User: The target is the cyanophage baseplate Pam3 plug gp18 domain-containing protein from Gallibacterium.

Target sequence: MAIYSIPLKATPNQELIVNLGNQNIGITLITRNNNSLYISVTADSETIINNRICRANQPLIDAQYKPINGELMIVDKLGDADPVWQDLNSRYILYWIDKDEF

Starting nanobody, numbered sequentially along its chain: QVQLQESGGGLVQAGGSLRLSCTASGRSISDYDVGWFRQAPGKDREFVAAIMVGGILTDNAGSVKGRFTISRDNAKNTVYLQMNSLKPEDTAVYYCAAGEVFEARSLSEYDYWGQGTQVTVSS

Structure prediction before any mutation:
Amino acid sequence: MAIYSIPLKATPNQELIVNLGNQNIGITLITRNNNSLYISVTADSETIINNRICRANQPLIDAQYKPINGELMIVDKLGDADPVWQDLNSRYILYWIDKDEF
Amino acid sequence: QVQLQESGGGLVQAGGSLRLSCTASGRSISDYDVGWFRQAPGKDREFVAAIMVGGILTDNAGSVKGRFTISRDNAKNTVYLQMNSLKPEDTAVYYCAAGEVFEARSLSEYDYWGQGTQVTVSS
């Protein structure tokens, strides 16, 4: 399975589209009142997940049956703390992991 | 800038094991994604395995999946490649590489390379 990094901005809210897994992957990150980060994901304009809380170091999508050709994970370089927008693309790196085709 | 030095190569019988080490100096290896690549005589350098920052995400080429395990020990500033069930076709010079990569399997995205260590697997 191939692994790719996805560059982010250190902003409270952002939206981006990246071509990964032969799909146009839409990613929306929103910070809520408690400084918790939430993610929504589309694949070729179809909703995959909507407003799911980001936990570090574990799968963000975690759904084998959905029509998306990969998984997303935010990795904490320093430990196991959940991401905050201030440290995106420095302490916290967003990765895409292609699904195994075999 | 980071300097990488591989070690642990040598001659081993088919079915045997070796553990390669990639030790960094100049900067902490913990800042980088690290990959192992290999080049057999007359062949292009090919991806073997990678470990991303944080040490949680790893990737193995299909030809070594289940036999090779990549790991990191940031306290020793070292990345390891444990190679089990070695086959003659694993014979190659093994290179450690480090970088902040977009695509973990792409050798062109790794900025820092070691000089390589020879692994020879006899039948």
């Amino acid at each position: 399975m191939a692994i790719y990094s996805i560059p982010l901005k250190a902003t409270p809210n952002q939206e981006l589209i990246v071509n990964l897994g032969n799909q146009n992957i839409g990613i929306t990150l929103i910070t809520r009142n408690n400084n918790s980060l939430y993610i929504s994901v589309t694949a070729d304009s179809e909703t995959i997940i909507n407003n799911r809380i980001c936990r570090a170091n574990q799968p963000l999508i975690d759904a084998q049956y959905k029509p998306i050709n990969g998984e997303l994970m935010i990795v904490d370089k320093l430990g196991d703390a959940d991401p905050v927008w201030q440290d995106l693309n420095s302490r916290y790196i967003l990765y895409w992991i292609d699904k195994d085709e075999f | 800038q980071v300097q990488l030095q591989e070690s642990g190569g040598g001659l081993v019988q088919a079915g045997g094991s070796l553990r390669l080490s990639c030790t960094a100096s100049g900067r902490s290896i913990s800042d980088y994604d690290v990959g192992w690549f290999r080049q057999a005589p007359g062949k292009d350098r090919e991806f073997v395995a990678a470990i991303m920052v944080g040490g949680i995400l790893t990737d193995n080429a299909g030809s070594v999946k289940g036999r090779f395990t990549i790991s990191r020990d940031n306290a020793k500033n070292t990345v390891y490649l444990q190679m089990n069930s070695l086959k003659p076709e694993d014979t190659a010079v093994y290179y450690c590489a480090a970088g902040e990569v977009f695509e973990a399997r792409s050798l062109s995205e790794y900025d820092y390379w070691g000089q390589g260590t020879q692994v020879t697997v006899s039948s």

Reply: All structures and outcomes here are computed predictions, with no binding measurements behind them.

User: The first candidate is D33E/F102Y. Binder D33 hydrogen-bonds to target Y95, while binder F102 rests on target Y4 and pairs backbones with target S5. What would you anticipate for binding?

Reply: Essentially no predicted change, so the start remains the running best. Both conservative replacements keep those interactions, although binder L57 loses contact with target I3, and binder D59 loses its hydrogen bond to the target M1 backbone.

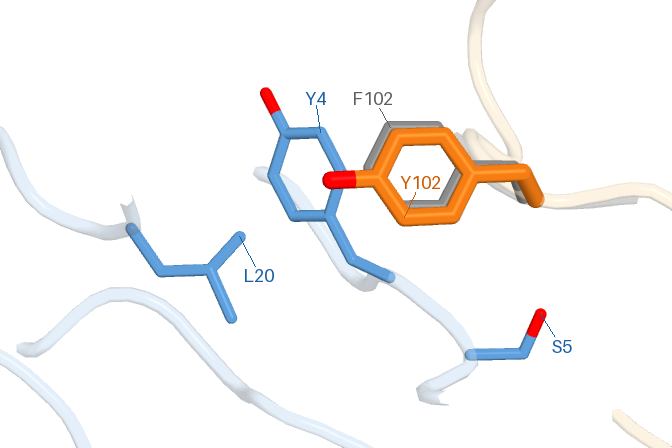
F102Y beside target Y4, S5 and L20, with the old side chain gray, the new one orange and target residues blue. Dashes in these pictures mark polar contacts in a single prediction; the text counts only contacts that most of the models share.

User: Binder V34, in CDR1, has no consistent target contact. Is V34A predicted to bind less or more avidly than the running best?

Reply: About equally avidly, so it is not kept. Alanine makes no lasting contact either, which probably explains the indifference.

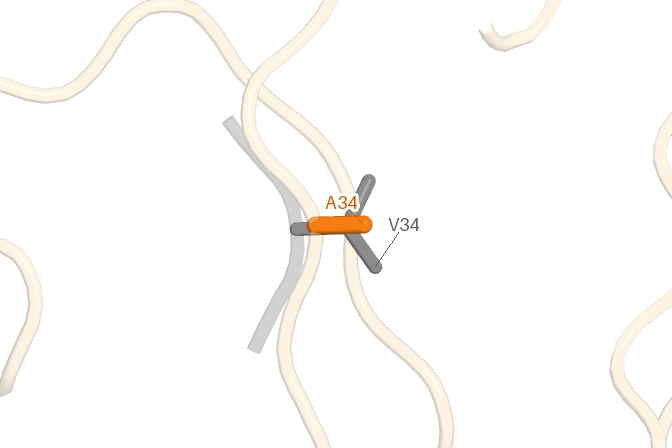
V34A, with no target residue near enough to draw.

User: In CDR3, binder E103 leans on target Y4, and binder A104 touches target I3 and pairs with its backbone. Indicate whether E103D/A104P raises, lowers or preserves predicted binding.

Reply: It lowers it, and neither new residue can be placed reliably. Proline lacks a backbone NH, so it may break the pairing with the target strand, though the shorter aspartate could contribute.

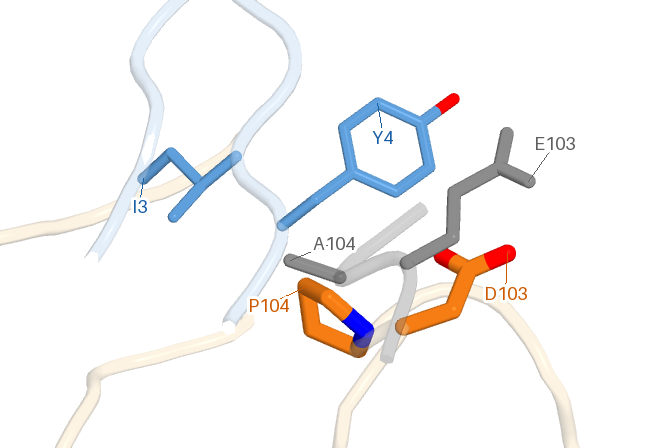
E103D/A104P beside target I3 and Y4.

User: The backbone of binder V101 hydrogen-bonds to target S5, while binder S108 has no regular partner. Quick check on V101P/S108G: gain, loss or wash?

Reply: A predicted gain, making this the running best. The pose shifts: binder P101 meets target I93, binder F47 meets target M1, and binder D31 forms a salt bridge with target K77. Binder F102 leaves target Y4 and S5. Proline may stiffen the loop while glycine relaxes it further along, but their effects cannot be separated.

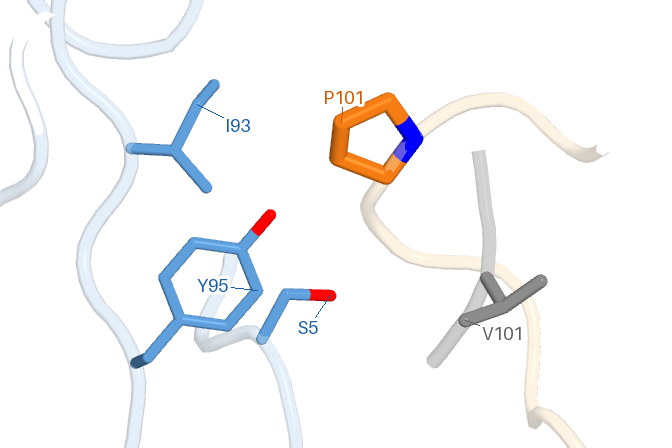
V101P near target S5, I93 and Y95, with the old binder laid onto the new pose.

User: Binder L57, in CDR2, nestles among target I3, M73, V75, Y95 and I97, and binder F102 now lies against target N89 and I93. Does L57M/F102W make a better predicted binder?

Reply: No, a far worse one. Methionine misses target V75, and tryptophan only grazes target K77, N89, S90 and I93. Both remain hydrophobic, so poor shape matching at either site is a plausible cause.

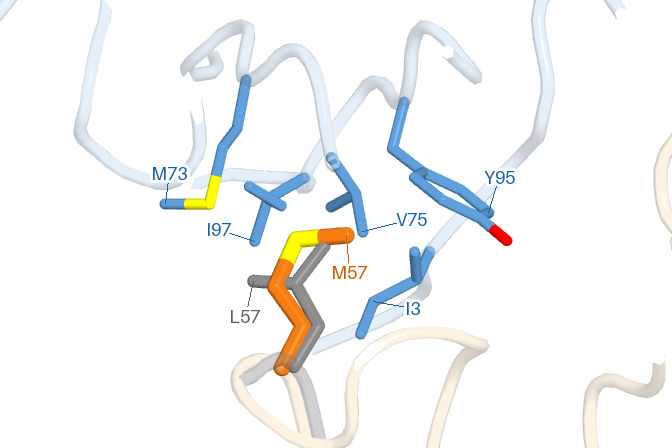
L57M among target I3, M73, V75, Y95 and I97.

User: Binder L57 covers that patch, while binder D59 hydrogen-bonds to the target A2 backbone and sits near target E101. I wonder whether L57V/D59E weakens predicted binding.

Reply: Yes, greatly, and the model settles on no clear arrangement. Valine may be too short for the patch, while glutamate could bring its negative charge closer to target E101.

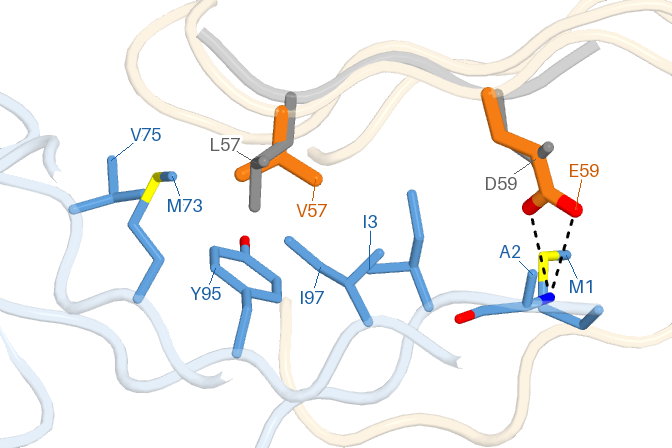
L57V/D59E with target M1, A2, I3, M73, V75, Y95 and I97.

User: Binder Y110, in CDR3, touches target M1. What would you anticipate from Y110V?

Reply: Essentially no change in modelled binding, so tyrosine stays. Valine gives up the contact, suggesting that it contributes little.

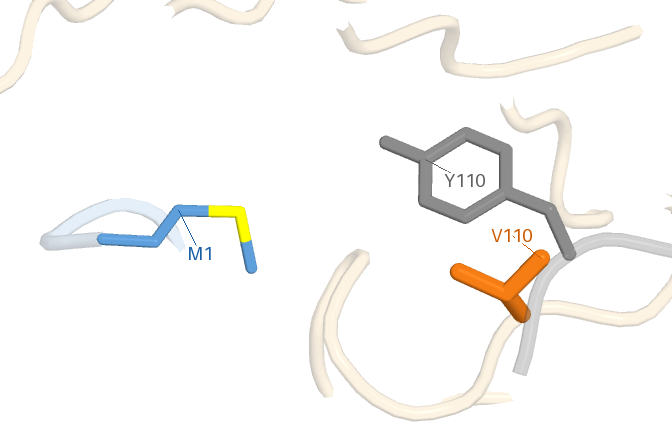
Y110V beside target M1.

User: In CDR2, binder G54 brushes target V75 and D76, and binder T58 brushes target I3. Is G54E/T58M expected to bind less or more avidly than the running best?

Reply: Much less avidly, with no dependable placement. Glycine may allow a tight turn or close approach that glutamate cannot, although the methionine may also be responsible.

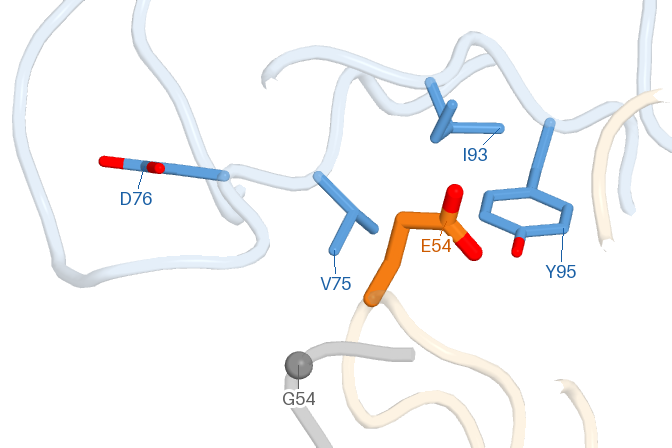
G54E laid onto the earlier pose, near target V75, D76, I93 and Y95.

User: G54A/D59N changes that same glycine and the binder aspartate bonded to target A2. Does it raise, lower or preserve predicted binding?

Reply: It lowers it sharply, leaving the geometry uncertain. Asparagine should ease any repulsion from target E101, yet the pair fares badly. Perhaps even a methyl group is too much at binder position 54, though neither substitution is tested alone.

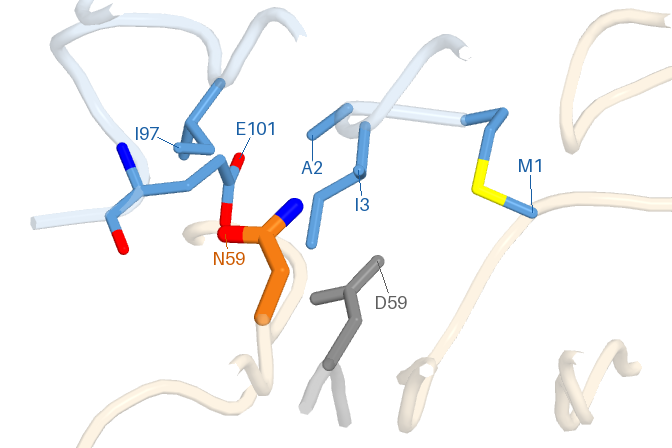
D59N with target M1, A2, I3, I97 and E101.

User: Binder T58 skims target I3, and binder F102 contacts target N89 and I93. T58W/F102T: gain, loss or wash?

Reply: A large predicted loss, with no trustworthy contacts to interpret. Tryptophan might crowd CDR2, while threonine removes an aromatic surface from CDR3.

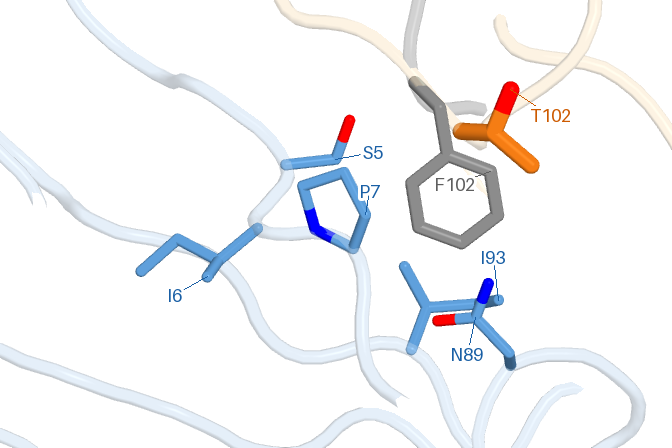
F102T laid onto the earlier pose, near target S5, I6, P7, N89 and I93.

User: Binder E100 has no stable target contact, and binder F102 still sits on target N89 and I93. Does E100N/F102Y make a better predicted binder?

Reply: Yes, and it becomes the running best. The pose shifts again, with binder Y102 lying against target Y4 and S5 and pairing backbones with the latter. Binder E103 regains target Y4 and binder A104 pairs again with target I3, while the salt bridge to target K77 and the contacts of binder F47 with target M1 and binder L57 with target I3 disappear.

Restored strand pairing probably helps. Binder N100 has no steady partner, but tyrosine cannot take sole credit, since it brought no gain alongside D33E.

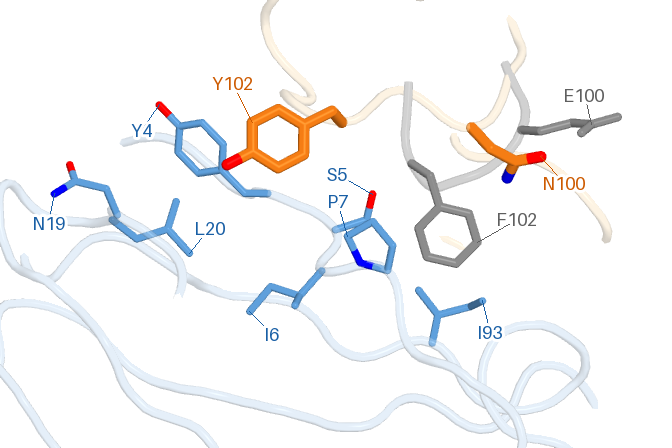
E100N/F102Y with target Y4, S5, I6, P7, N19, L20 and I93.

User: Binder A104 now touches target I3 and pairs with its backbone. Might A104S make a weaker binder in the predictions?

Reply: Not weaker; it is predicted to be stronger, and becomes the running best. Serine keeps those interactions and adds a hydrogen bond to the target I3 backbone. Binder L57 also recovers target I3, and binder R105 reaches target A2. The small hydroxyl likely reinforces the pairing without crowding it.

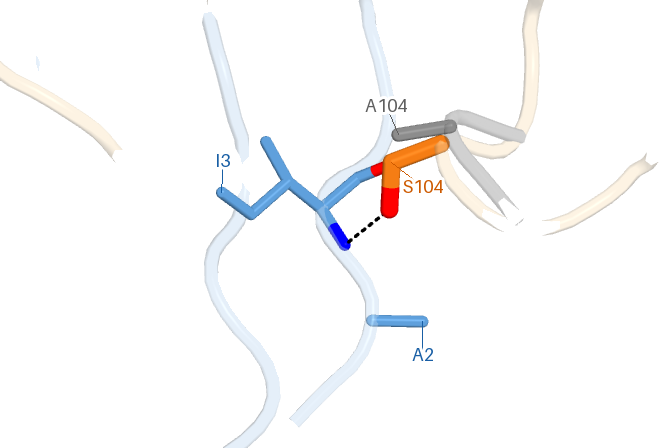
A104S beside target A2 and I3.

User: Binder D31 only just reaches target K77, while binder L57 covers target I3, M73, V75, Y95 and I97. What would you anticipate from D31N/L57K?

Reply: A steep decline in predicted binding, with no convincing bound arrangement. Burying a charged lysine among hydrophobic side chains is the likelier problem, though losing the aspartate's charge may add to it.

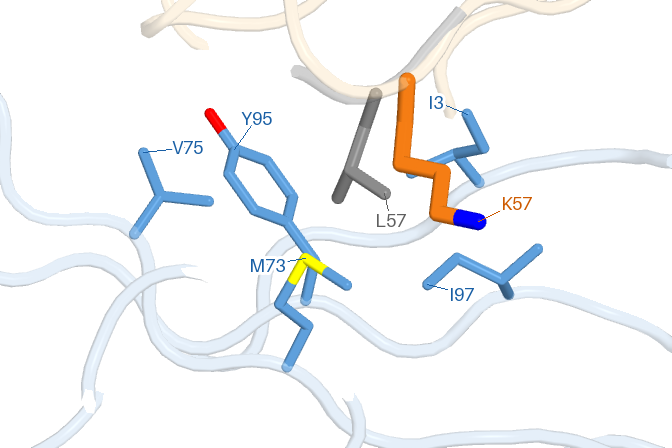
L57K among target I3, M73, V75, Y95 and I97.

User: Binder E103 rests against target Y4. Is E103Q predicted to bind less or more avidly than the running best?

Reply: About equally avidly, so glutamate stays. Glutamine keeps the packing and adds a hydrogen bond to target Y4 without evident benefit. The negative charge seems dispensable here.

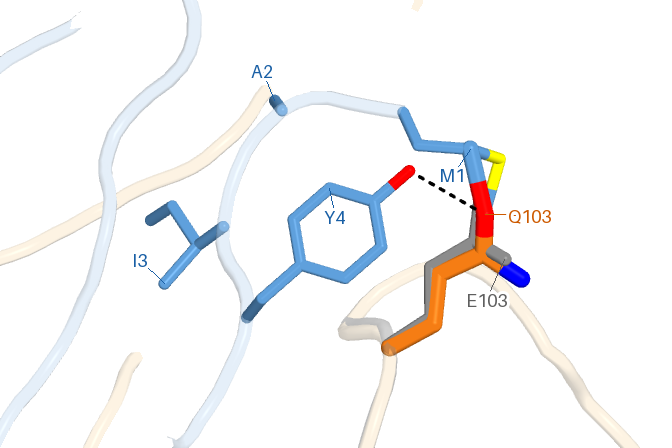
E103Q beside target M1, A2, I3 and Y4.

User: L57W alone replaces the binder leucine on the hydrophobic patch. Indicate whether it raises, lowers or preserves predicted binding.

Reply: It lowers it. Tryptophan reaches target E71, L72 and W96 but gives up target V75. Nearby, binder V53 trades its packing against target Y95 for a backbone hydrogen bond. The bulky ring probably disturbs the fit of CDR2 despite its wider reach.

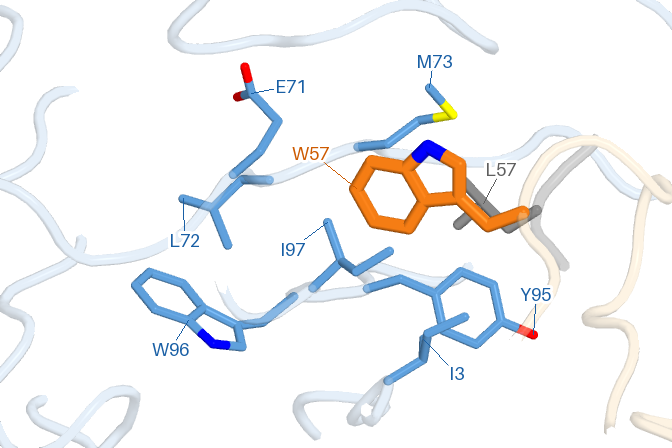
L57W among target I3, E71, L72, M73, Y95, W96 and I97.

User: Binder D59 now touches target I3, and binder Y102 lies along target Y4 and S5. D59N/Y102G: gain, loss or wash?

Reply: A predicted loss. Asparagine still touches target I3, but glycine merely brushes target P7 and N89. The pose shifts, separating binder E103 from target Y4 and breaking the hydrogen bonds between binder S104 and target I3. Losses concentrated in CDR3 suggest that the tyrosine helps hold this loop along the strand.

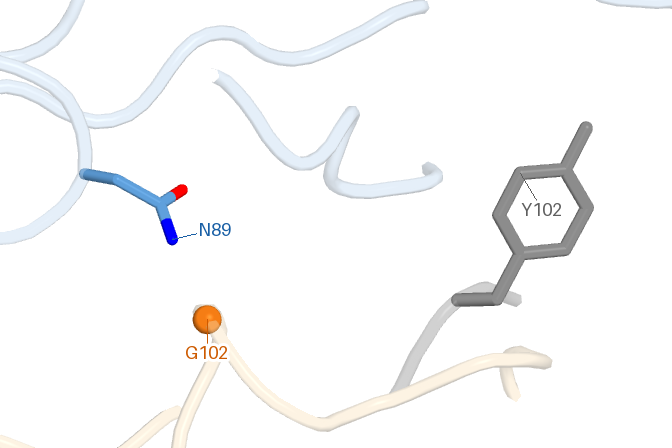
Y102G near target N89, with the old binder laid onto the new pose.

User: Binder Y102 contacts target Y4 and S5, and the hydroxyl of binder S104 bonds to target I3. Does Y102L/S104A make a better predicted binder?

Reply: No, a worse one. Backbone pairing survives, but leucine leans on target P7 instead, the hydroxyl's bond is gone, and binder R105 leaves target A2. Undoing the favorable serine may be enough to explain this, so leucine's share is unclear.

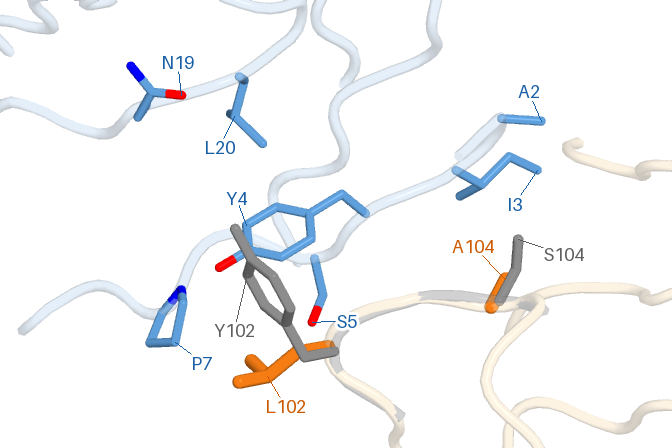
Y102L/S104A with target A2, I3, Y4, S5, P7, N19 and L20.

User: Binder V53 sits against target K77 and Y95, and the backbone of binder P101 now hydrogen-bonds to target S5. I wonder whether V53D/P101L weakens predicted binding.

Reply: Yes, it does. Leucine keeps the backbone bond, and aspartate forms a salt bridge with target K77. However, target Y95 loses both its packing at binder position 53 and its hydrogen bond with binder D33, and binder Y102 slips off target Y4. The new charge pair apparently cannot repay those losses.

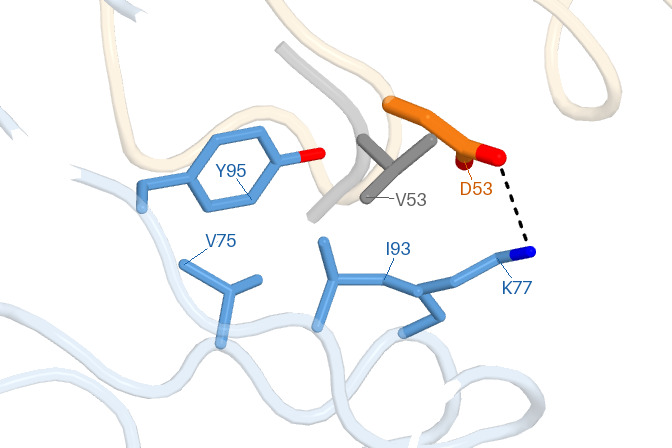
V53D near target V75, K77, I93 and Y95.

User: Binder P101 bonds to target S5, and binder Y102 lies against target Y4 and S5. What would you anticipate from P101L/Y102W?

Reply: A large decline in predicted binding. Both residues keep their backbone bonds to target S5, but tryptophan settles on target P7 instead of Y4. A looser loop or an oversized ring may matter, though the contacts alone do not explain so large a drop.

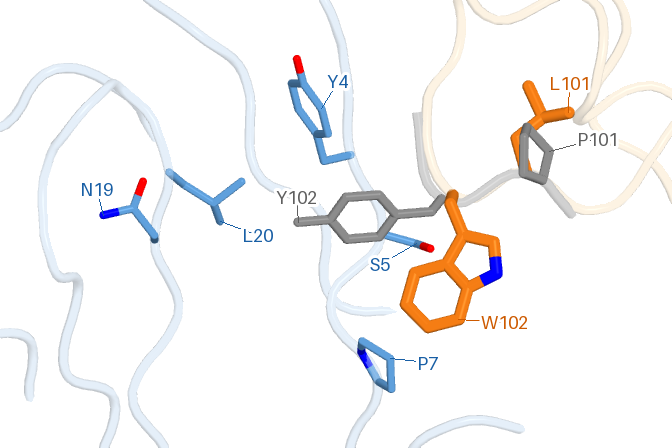
P101L/Y102W with target Y4, S5, P7, N19 and L20.

User: Which design is best overall?

Reply: The one carrying E100N/V101P/F102Y/A104S/S108G. It is predicted to bind far better than the start, and its interface is modelled with confidence.

Final sequence: QVQLQESGGGLVQAGGSLRLSCTASGRSISDYDVGWFRQAPGKDREFVAAIMVGGILTDNAGSVKGRFTISRDNAKNTVYLQMNSLKPEDTAVYYCAAGNPYESRSLGEYDYWGQGTQVTVSS

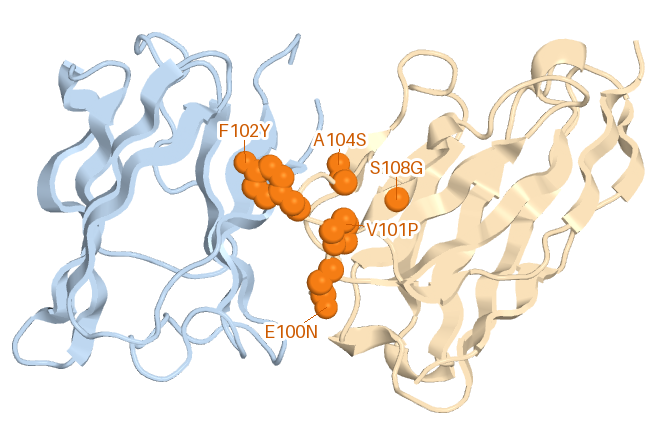
The whole final complex, with the target pale blue, the binder pale orange and side chains that differ from the start as orange spheres.

User: What does this target want from a binder?

Reply: The predictions favor a CDR3 that pairs its backbone with the target strand from I3 to S5. Serine at binder position 104 has the clearest support, since it improves the design on its own. Proline at binder position 101 and tyrosine at 102 also appear suitable, though each arrives with another substitution. At binder position 103, either glutamate or glutamine can lie against target Y4.

They also favor a CDR2 that fits the hydrophobic surface of target I3, M73, V75, Y95 and I97. Leucine at binder position 57 fares best among the residues tried, while binder M52 and V53 pack against target Y95 and binder D33 hydrogen-bonds to it. Binder positions 34 and 110 tolerate smaller side chains.

The predictions argue against tryptophan at binder position 57. With less certainty, because the evidence comes from paired substitutions, they also disfavor methionine, valine or lysine there, replacing binder G54, aspartate at 53, bulky residues at 58, leucine at 101, tryptophan or nonaromatic residues at 102, and proline at 104. An extra contact or salt bridge is not expected to help if it costs the strand pairing or the close fit around target Y95.